# Changes to a nanobody against a tetracyclin repressor-like protein

The target was a tetracyclin repressor-like C-terminal domain-containing protein from Streptomycetaceae.

Target sequence: MADPDLRRPVEETFAWLTDRLTGLLAEGRANGELDTGLDPASTATALVAVLQGGYVLARAADSVEVYARAMNGALGLLTAHVR

Starting nanobody, numbered sequentially: QVQLQESGGGLVQAGGSLRLTCALSERISNFFFVGWFRQPPGKEREFVASLNVGPDSTHYTDSVKGRFTISRDNAENTLYLQMNSLKTEDTAVYYCAATNNPFPLGADDFDYWGQGTQVTVSS

Modelled complex:
């Protein structure tokens, strides 16, 4: 059951996560740890989408392992950009 | 196993104050949200207050704004709800809850719950 009182807290968490991930990815690029072809904002948004989708899948399967697999997959895709 | 345990409920007269305590078996930083829900007599469980752990911000249902304050003690793994200016409509079982869901849409999306503590506000 959706609760309207959770809408704004959830929006705030999404924005916070996206901004922090964007910053970390941008630092990794600036430090030479990630290649310059990586777009920090787009990648951060994709990671947050995987986080949300992973939780939905884990709830559907009643399995926390499904959540871990989604995150490990996302990290594996990110590895292609590691220098 | 994550465990939450509430305390501090009781009987209080309207206009009075109570402070609820929730002891968590893990660090609060392990969760995206920690918060308080309540179930009034004959009604469904409803949101009261939350702490968004990442941005360290708080949110309240409209009926408690200005009267209730959620806070935490990270060293003691403890969540609090200070309830001031209590009204008879605040009578409910109060539940502490926590979740690793970054986008909970309602109570059903909170993973961990205490057993609840009764708060009764008499006129």
């Amino acid at each position: 059951m959706a609760d309207p009182d959770l809408r704004r807290p959830v929006e705030e968490t999404f924005a916070w996560l996206t901004d922090r991930l964007t910053g970390l990815l941008a630092e990794g690029r600036a430090n030479g740890e990630l290649d310059t072809g990586l777009d920090p904002a787009s990648t951060a948004t994709a990671l947050v989408a995987v986080l949300q989708g992973g939780y939905v899948l884990a709830r559907a399967a009643d399995s926390v392992e499904v959540y871990a697999r989604a995150m490990n997959g996302a990290l594996g895709l990110l590895t292609a950009h590691v220098r | 196993q994550v465990q939450l345990q509430e305390s501090g409920g009781g009987l209080v007269q309207a206009g009075g104050s109570l402070r609820l305590t929730c002891a968590l078996s893990e660090r609060i930083s392990n969760f995206f949200f920690v918060g308080w829900f309540r179930q009034p007599p004959g009604k469904e469980r409803e949101f009261v207050a939350s702490l968004n752990v990442g941005p360290d911000s708080t949110h309240y249902t409209d009926s408690v704004k200005g009267r209730f304050t959620i806070s935490r003690d990270n060293a003691e793994n403890t969540l609090y709800l200070q309830m001031n200016s209590l009204k008879t409509e605040d009578t409910a079982v109060y539940y502490c809850a926590a979740t690793n869901n970054p986008f909970p849409l309602g109570a059903d999306d909170f993973d961990y719950w205490g057993q609840g503590t009764q708060v009764t506000v008499s006129s």

All structures and shifts in binding described here were predicted by computation, not measured.

## Round 1: N100P and G106S

In the binder's CDR3, N100 grazed target Y55, and G106 grazed target M1, D3 and L6. Predicted engagement of the target intensified, and the variant became the running best. Both positions remained peripheral, but binder F103 gained contact with target T13, and binder L105 with target V10. Proline and the loss of glycine may have stiffened the loop favorably.

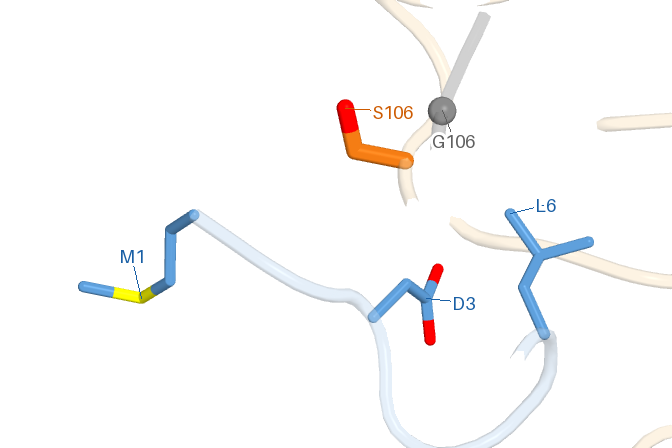
G106S near target M1, D3 and L6, with the old side chain gray, the new orange and target residues blue. These views use one predicted model apiece and draw its polar contacts as dashes; the discussion ignores those that don't recur across predictions.

## Round 2: V34A and F103L

Binder V34, in CDR1, had no steady target contact, while F103 lay against target V10, T13, F14, V48 and Q52. Judged against the running best, the pair conferred little change in predicted binding and was not kept. L103 retained only target V10 and Q52, a loss perhaps offset by new contacts, including a hydrogen bond from binder N101 to target Q52.

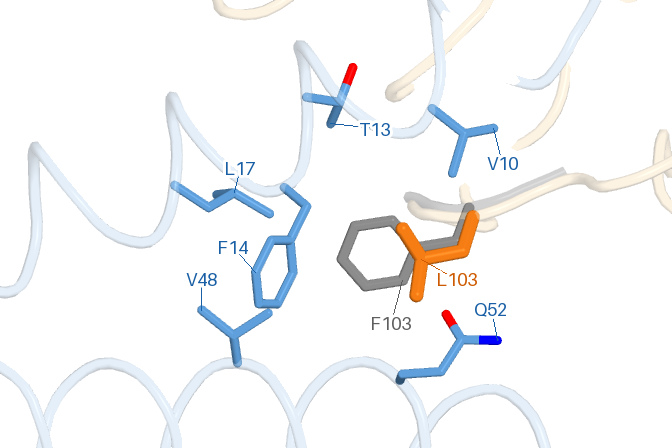
F103L among target V10, T13, F14, L17, V48 and Q52.

## Round 3: P55L and P104M

Binder P55, in CDR2, rested on target W16, and P104, in CDR3, on target V10. The variant was predicted to be far looser than the running best and was discarded. It could not be placed reliably on the target, so contacts offered no explanation. Either proline may have maintained its loop's shape.

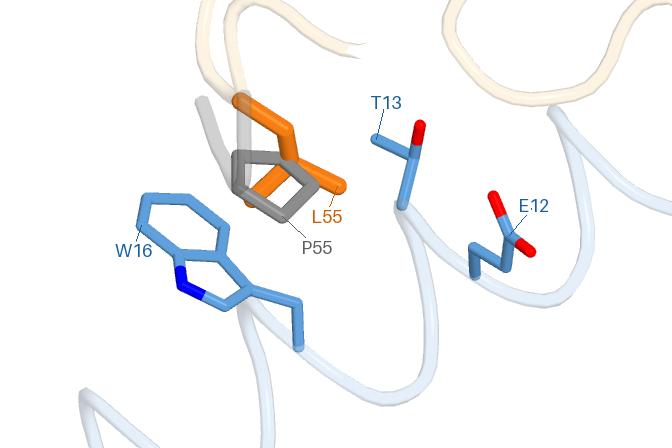
P55L near target E12, T13 and W16.

## Round 4: P100L and N101L

Binder P100 brushed target Y55, and N101 lay against it. Predicted engagement persisted essentially unchanged, and neither change was kept. Both leucines met target Y55, L101 also reached target Q52, and binder D109 formed a salt bridge with target R59. Losing the proline, or binder L105's contact with target V10, may have cancelled these gains.

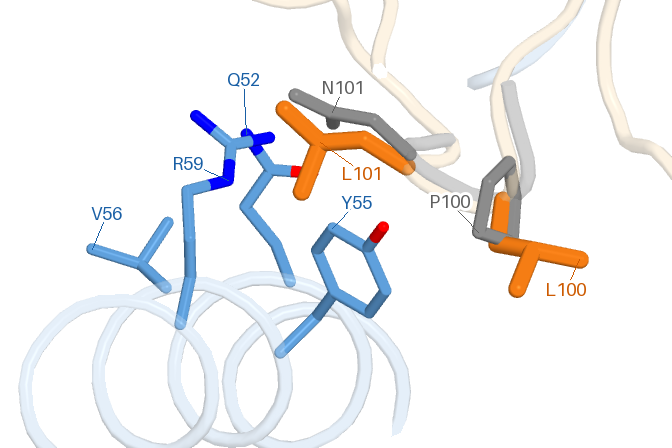
P100L and N101L beside target Q52, Y55, V56 and R59.

## Round 5: P104A and L105I

Binder P104 and L105 both touched target V10; L105 also met target A2 and hydrogen-bonded, backbone to backbone, with target D3. Against the running best, the pair diminished predicted binding and was dropped. I105 preserved its contacts, but A104 only skimmed the target, and binder F103 lost target V10 and T13. The proline may have positioned its neighbor.

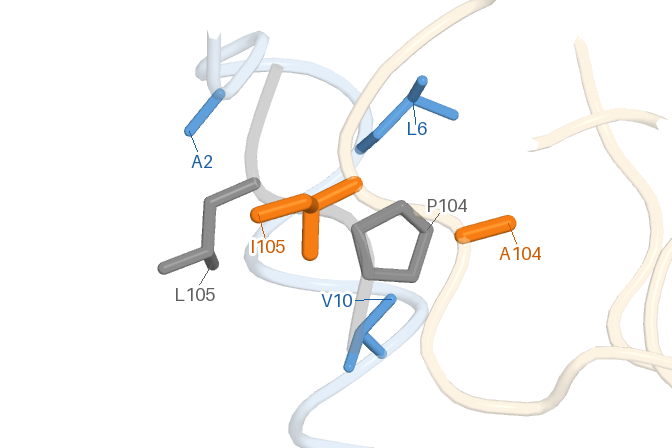
P104A and L105I near target A2, L6 and V10.

## Round 6: P104L and F110S

In CDR3, P104 contacted target V10, and F110 covered target L6. The variant was computed to be much looser than the running best and was rejected. S110 made no steady contact, L104 moved to target Y55, and binder D62 approached the like-charged target D5. Binder F32 and P102 also lost hydrophobic contacts, suggesting a shifted binding mode.

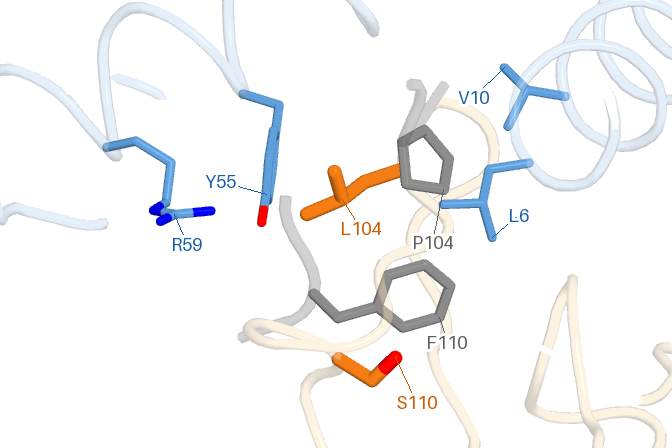
P104L and F110S with target L6, V10, Y55 and R59.

## Round 7: T99W and S106V

Both CDR3 residues were marginal, T99 near target Y55 and S106 near target M1, D3 and L6. Predicted engagement waned sharply, and the running best stood. No dependable complex emerged, leaving the cause uncertain, although bulkier side chains may have crowded the loop.

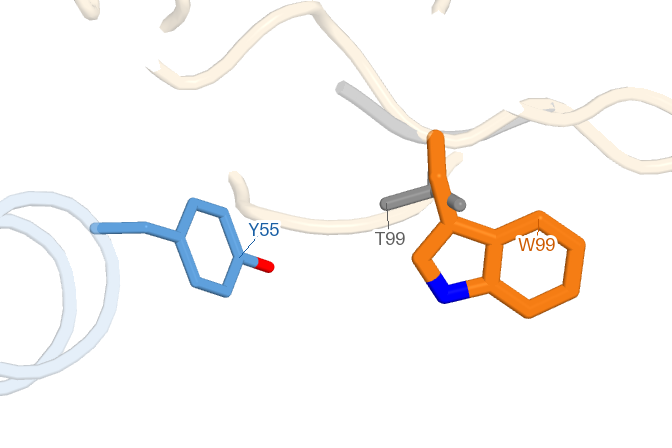
T99W near target Y55, with the variant laid onto the earlier design's pose.

## Round 8: S57N and P102W

Binder S57, in CDR2, hydrogen-bonded to target E12, and P102, in CDR3, sat against target L51. Judged against the running best, the pair weakened predicted binding and was set aside. N57 kept its bond, but binder N52 lost its own to target E12. W102 reached target L17 while binder F32 lost target L17 and L51, suggesting that the large ring displaced it.

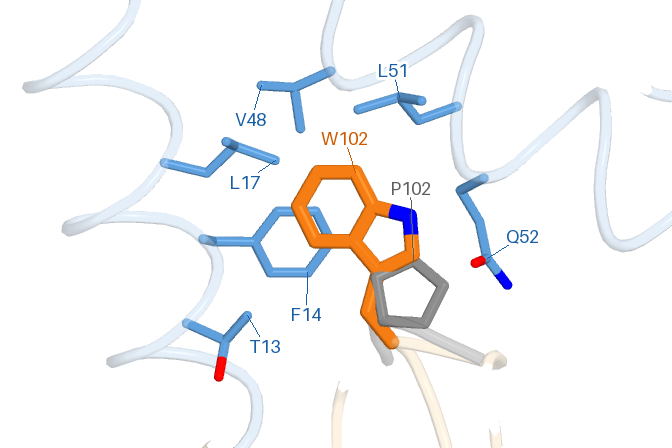
P102W among target T13, F14, L17, V48, L51 and Q52.

## Round 9: N101L and L105F

Binder N101 lay against target Y55, while L105 touched target A2 and V10 and bonded to the backbone of target D3. The variant was predicted to be tighter and became the running best. F105 preserved those contacts, and L101 added target Q52. As in round 4, binder D109 paired with target R59 and the binder F103 backbone bonded to target Q52. Leucine at 101 probably encouraged both, though neither change was tested alone.

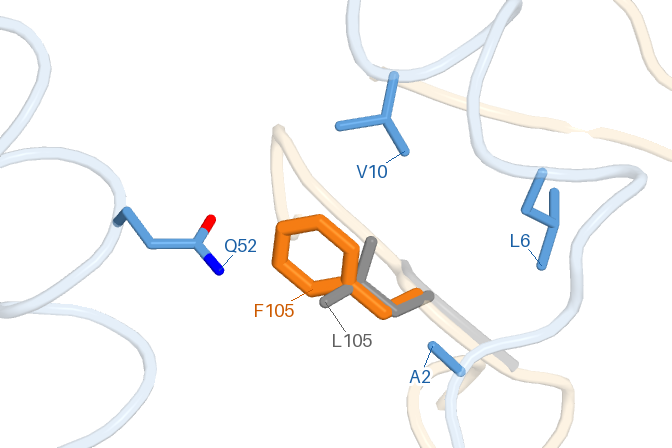
L105F with target A2, L6, V10 and Q52.

## Round 10: F32I and N52H

Binder F32, in CDR1, contacted target L17; N52, in CDR2, hydrogen-bonded to target E12, T13 and the P9 backbone. Predicted engagement fell steeply, and both changes were discarded. I32 had no steady contact, and H52 retained only target T13. Isoleucine probably lacked phenylalanine's reach, and histidine may have been too bulky.

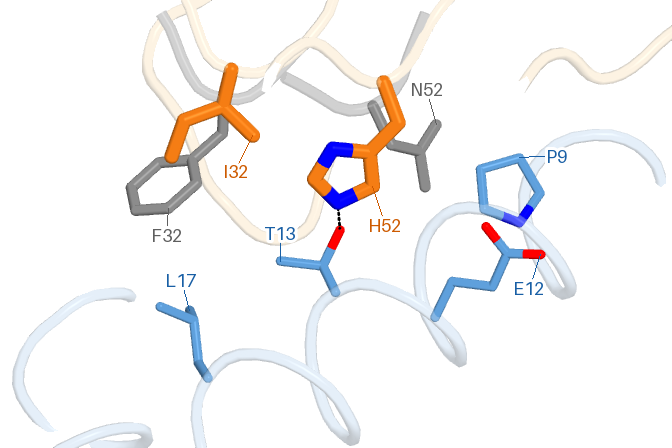
F32I and N52H near target P9, E12, T13 and L17.

## Round 11: P102L and D111E

Binder P102 touched target L51 and Q52, while D111, in CDR3, hydrogen-bonded to target Y55 and formed a salt bridge with target R59. Against the running best, the pair greatly diminished predicted binding and was rejected. E111 lost both partners despite keeping the charge, suggesting that length mattered. L102 shifted toward target L17, and binder F103 lost its backbone bond to target Q52.

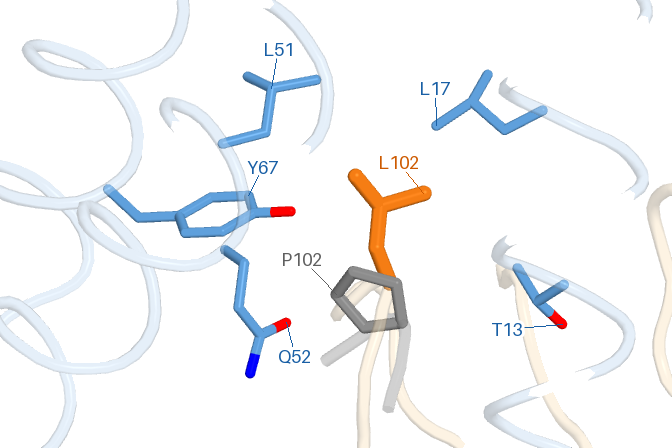
P102L among target T13, L17, L51, Q52 and Y67.

## Round 12: L101G and D109S

Binder L101 lay across target Q52 and Y55, and D109 paired with target R59. The variant was modelled as looser than the running best and was not kept. Both replacements only grazed the target, and binder F103's backbone bond to target Q52 disappeared. New contacts with target Y55 apparently could not make up for the lost leucine and salt bridge.

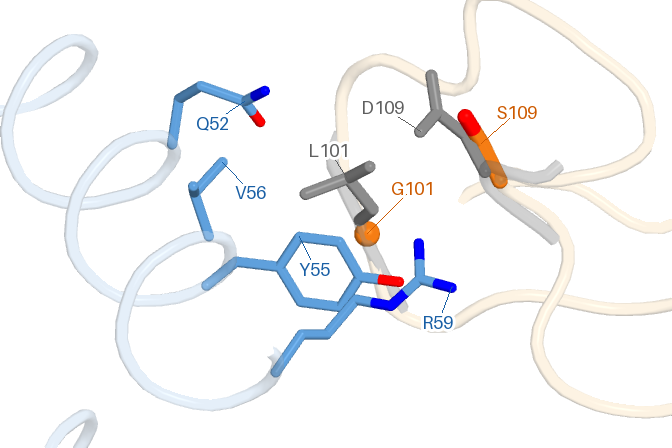
L101G and D109S beside target Q52, Y55, V56 and R59.

## Round 13: P55S and P102R

Binder P55 rested on target E12 and W16, and P102 on target L51 and Q52. Predicted engagement waned severely, and the variant was dropped. Its placement was too uncertain to interpret, but polar, flexible replacements plausibly suited neither the loops nor these partly hydrophobic sites.

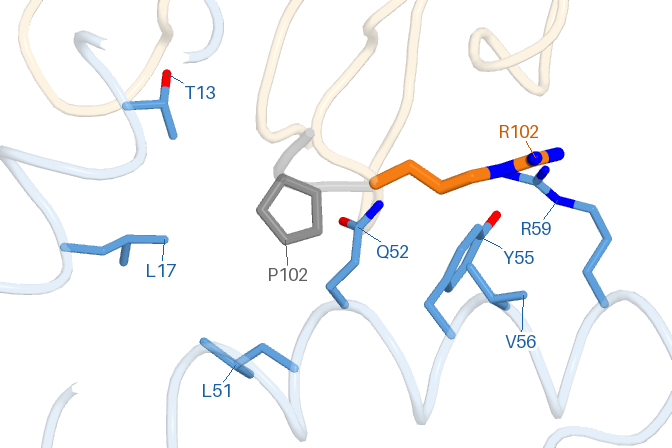
P102R near target L17, L51, Q52 and Y55, with the variant laid onto the earlier design's pose.

## Round 14: N52A and F103L

Binder N52 bonded to target P9, E12 and T13, while F103 contacted target V10, T13, F14, L17, V48 and Q52. Judged against the running best, the pair improved predicted binding and was carried forward. A52 only brushed target T13, and L103 gave up target L17 and V48 but kept the backbone bond to target Q52. These losses did not explain the gain, although they suggested that N52's hydrogen bonds were dispensable.

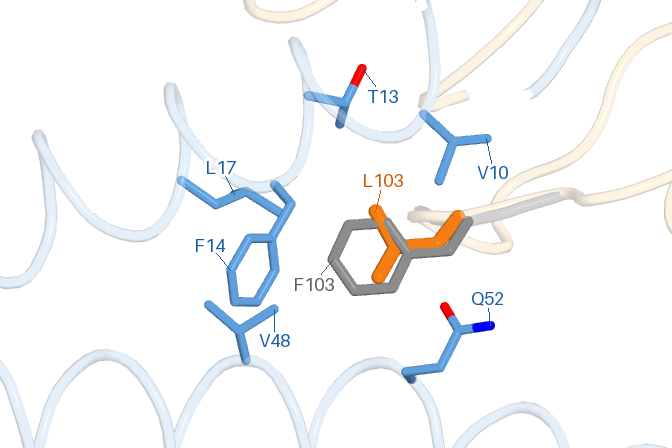
F103L surrounded by target V10, T13, F14, L17, V48 and Q52.

## Round 15: S106G and D111T

Binder S106 skimmed target M1, D3 and L6, while D111 engaged target Y55 and R59. The variant was predicted to be looser, so the running best stood. T111 still bonded to target Y55 but could not form the salt bridge, and binder D109 lost its backbone bond to target R59. The missing charge was a likely cause, though glycine's flexibility may have contributed.

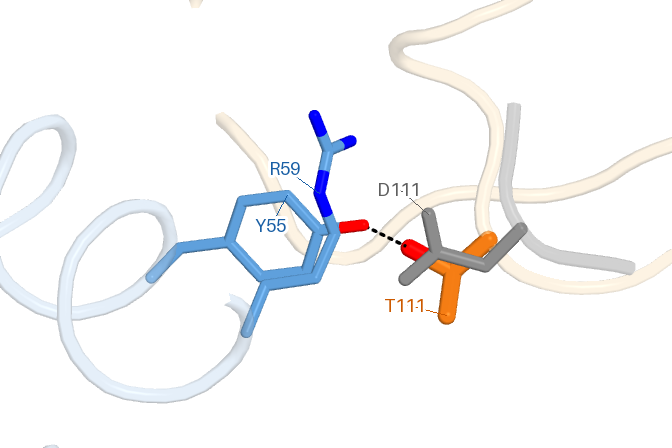
D111T beside target Y55 and R59.

## Round 16: L101V and P104M

Binder L101 contacted target Q52 and Y55, whereas P104 now only grazed target L6 and V10. Predicted engagement dropped sharply, and neither change was retained. As with P104M in round 3, no reliable complex was obtained, consistent with the proline shaping CDR3, although valine could have contributed.

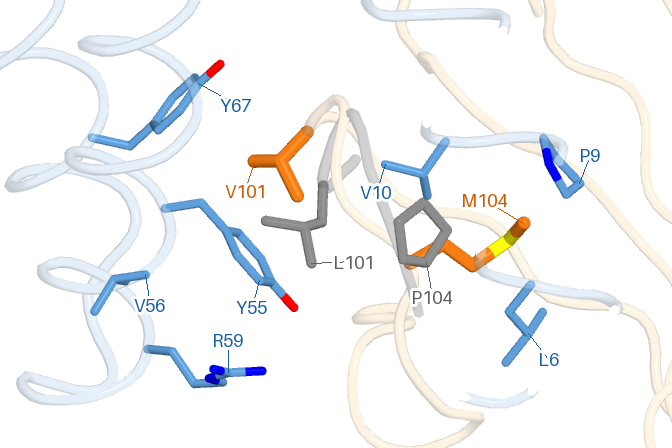
L101V and P104M near target L6, V10, Y55 and R59.

## Round 17: S57I and P102S

Binder S57 bonded to target E12, and P102 touched target L51 and Q52. Against the running best, the pair conferred much weaker predicted binding and was discarded. I57 touched target E12 without a hydrogen bond. S102 bonded to target Q52 but left target L51, and both flanking binder leucines lost side-chain contact with target Q52, suggesting a rearranged loop.

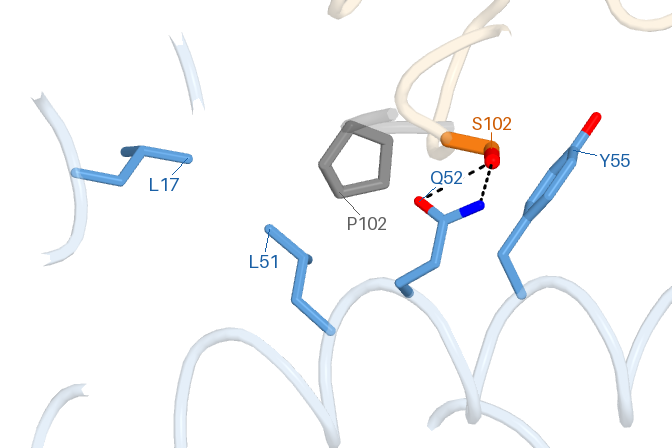
P102S near target L17, L51, Q52 and Y55.

## Round 18: P55E and D111Q

Binder P55 lay on target T13 and W16, and D111 engaged target Y55 and R59. The variant was computed to be looser than the running best and was rejected. Q111 kept target Y55 but lost the salt bridge. E55 added a hydrogen bond to target T13, yet binder S57 lost its bond to target E12, possibly because the two glutamates repelled each other.

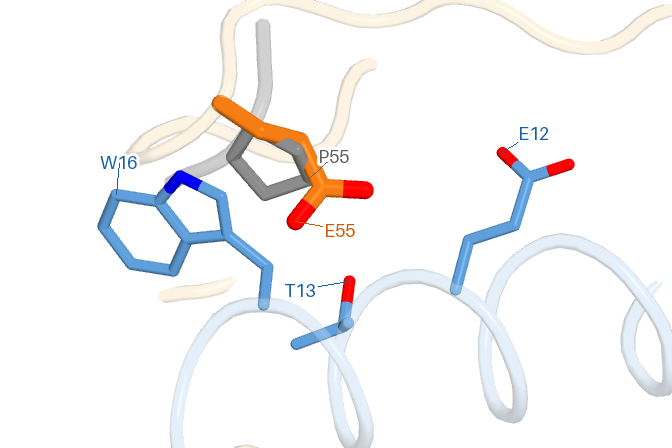
P55E near target E12, T13 and W16.

## Round 19: G54E and S106A

Binder G54, in CDR2, brushed target W16, and S106 lay at the edge of target M1, D3 and L6. Predicted engagement waned, and the running best was retained. E54 met target W16 and A106 stayed peripheral, but binder S57 again lost target E12. Added negative charge in CDR2 was a plausible cause.

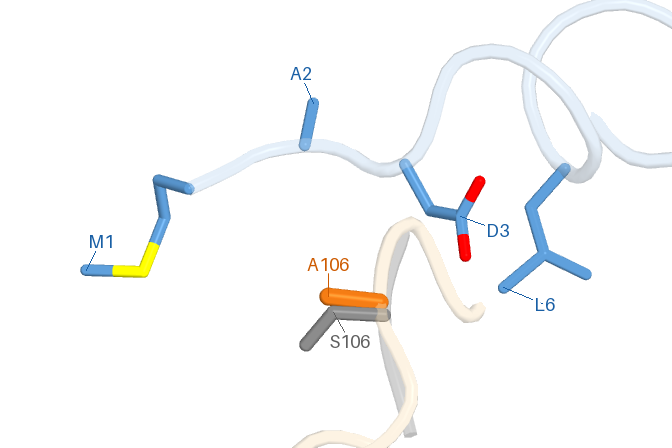
S106A near target M1, A2, D3 and L6.

## The resulting design

The round 14 variant was best overall, carrying N52A, N100P, G106S, N101L, L105F and F103L. It was predicted to bind far better than the starting nanobody, with a confidently modelled interface.

Final sequence: QVQLQESGGGLVQAGGSLRLTCALSERISNFFFVGWFRQPPGKEREFVASLAVGPDSTHYTDSVKGRFTISRDNAENTLYLQMNSLKTEDTAVYYCAATPLPLPFSADDFDYWGQGTQVTVSS

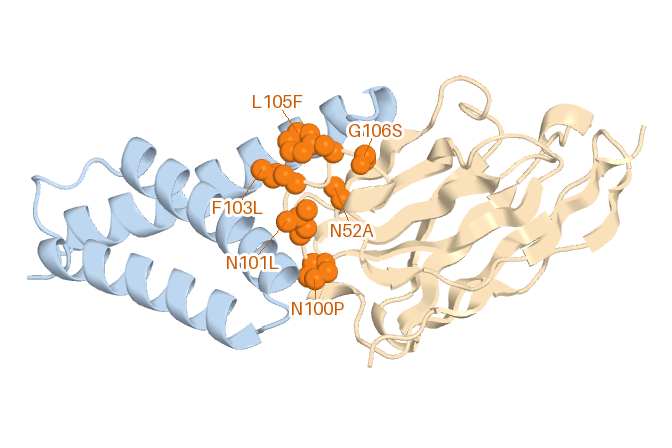
The final complex, target pale blue and binder pale orange, with side chains that differ from the start as orange spheres.

## What this target wants from a binder

Because changes came in pairs, preferences at individual positions remained inferences. The predictions favored hydrophobic coverage of the target's helices: binder F32 on target L17, F33 on target P9, V10 and T13, and F47 and F110 on target L6. In CDR3, they favored leucine at 101 against target Q52 and Y55, leucine or phenylalanine at 103 against target V10 and F14, and phenylalanine at 105 against target V10.

The favored polar contacts were binder D109 and D111 with target R59, binder S57 and H59 with target E12, and binder T61 with target D5. Backbone bonds joined binder 103 to target Q52 and binder 105 to target D3. Alanine sufficed at binder position 52.

The predictions disfavored every variant that replaced binder P55, P102, P104 or D111, even with glutamate at 111. They also argued against added acidic residues in CDR2 near target E12, bulkier residues at binder 52, 99 or 106, and loss of the rings at binder 32 and 110.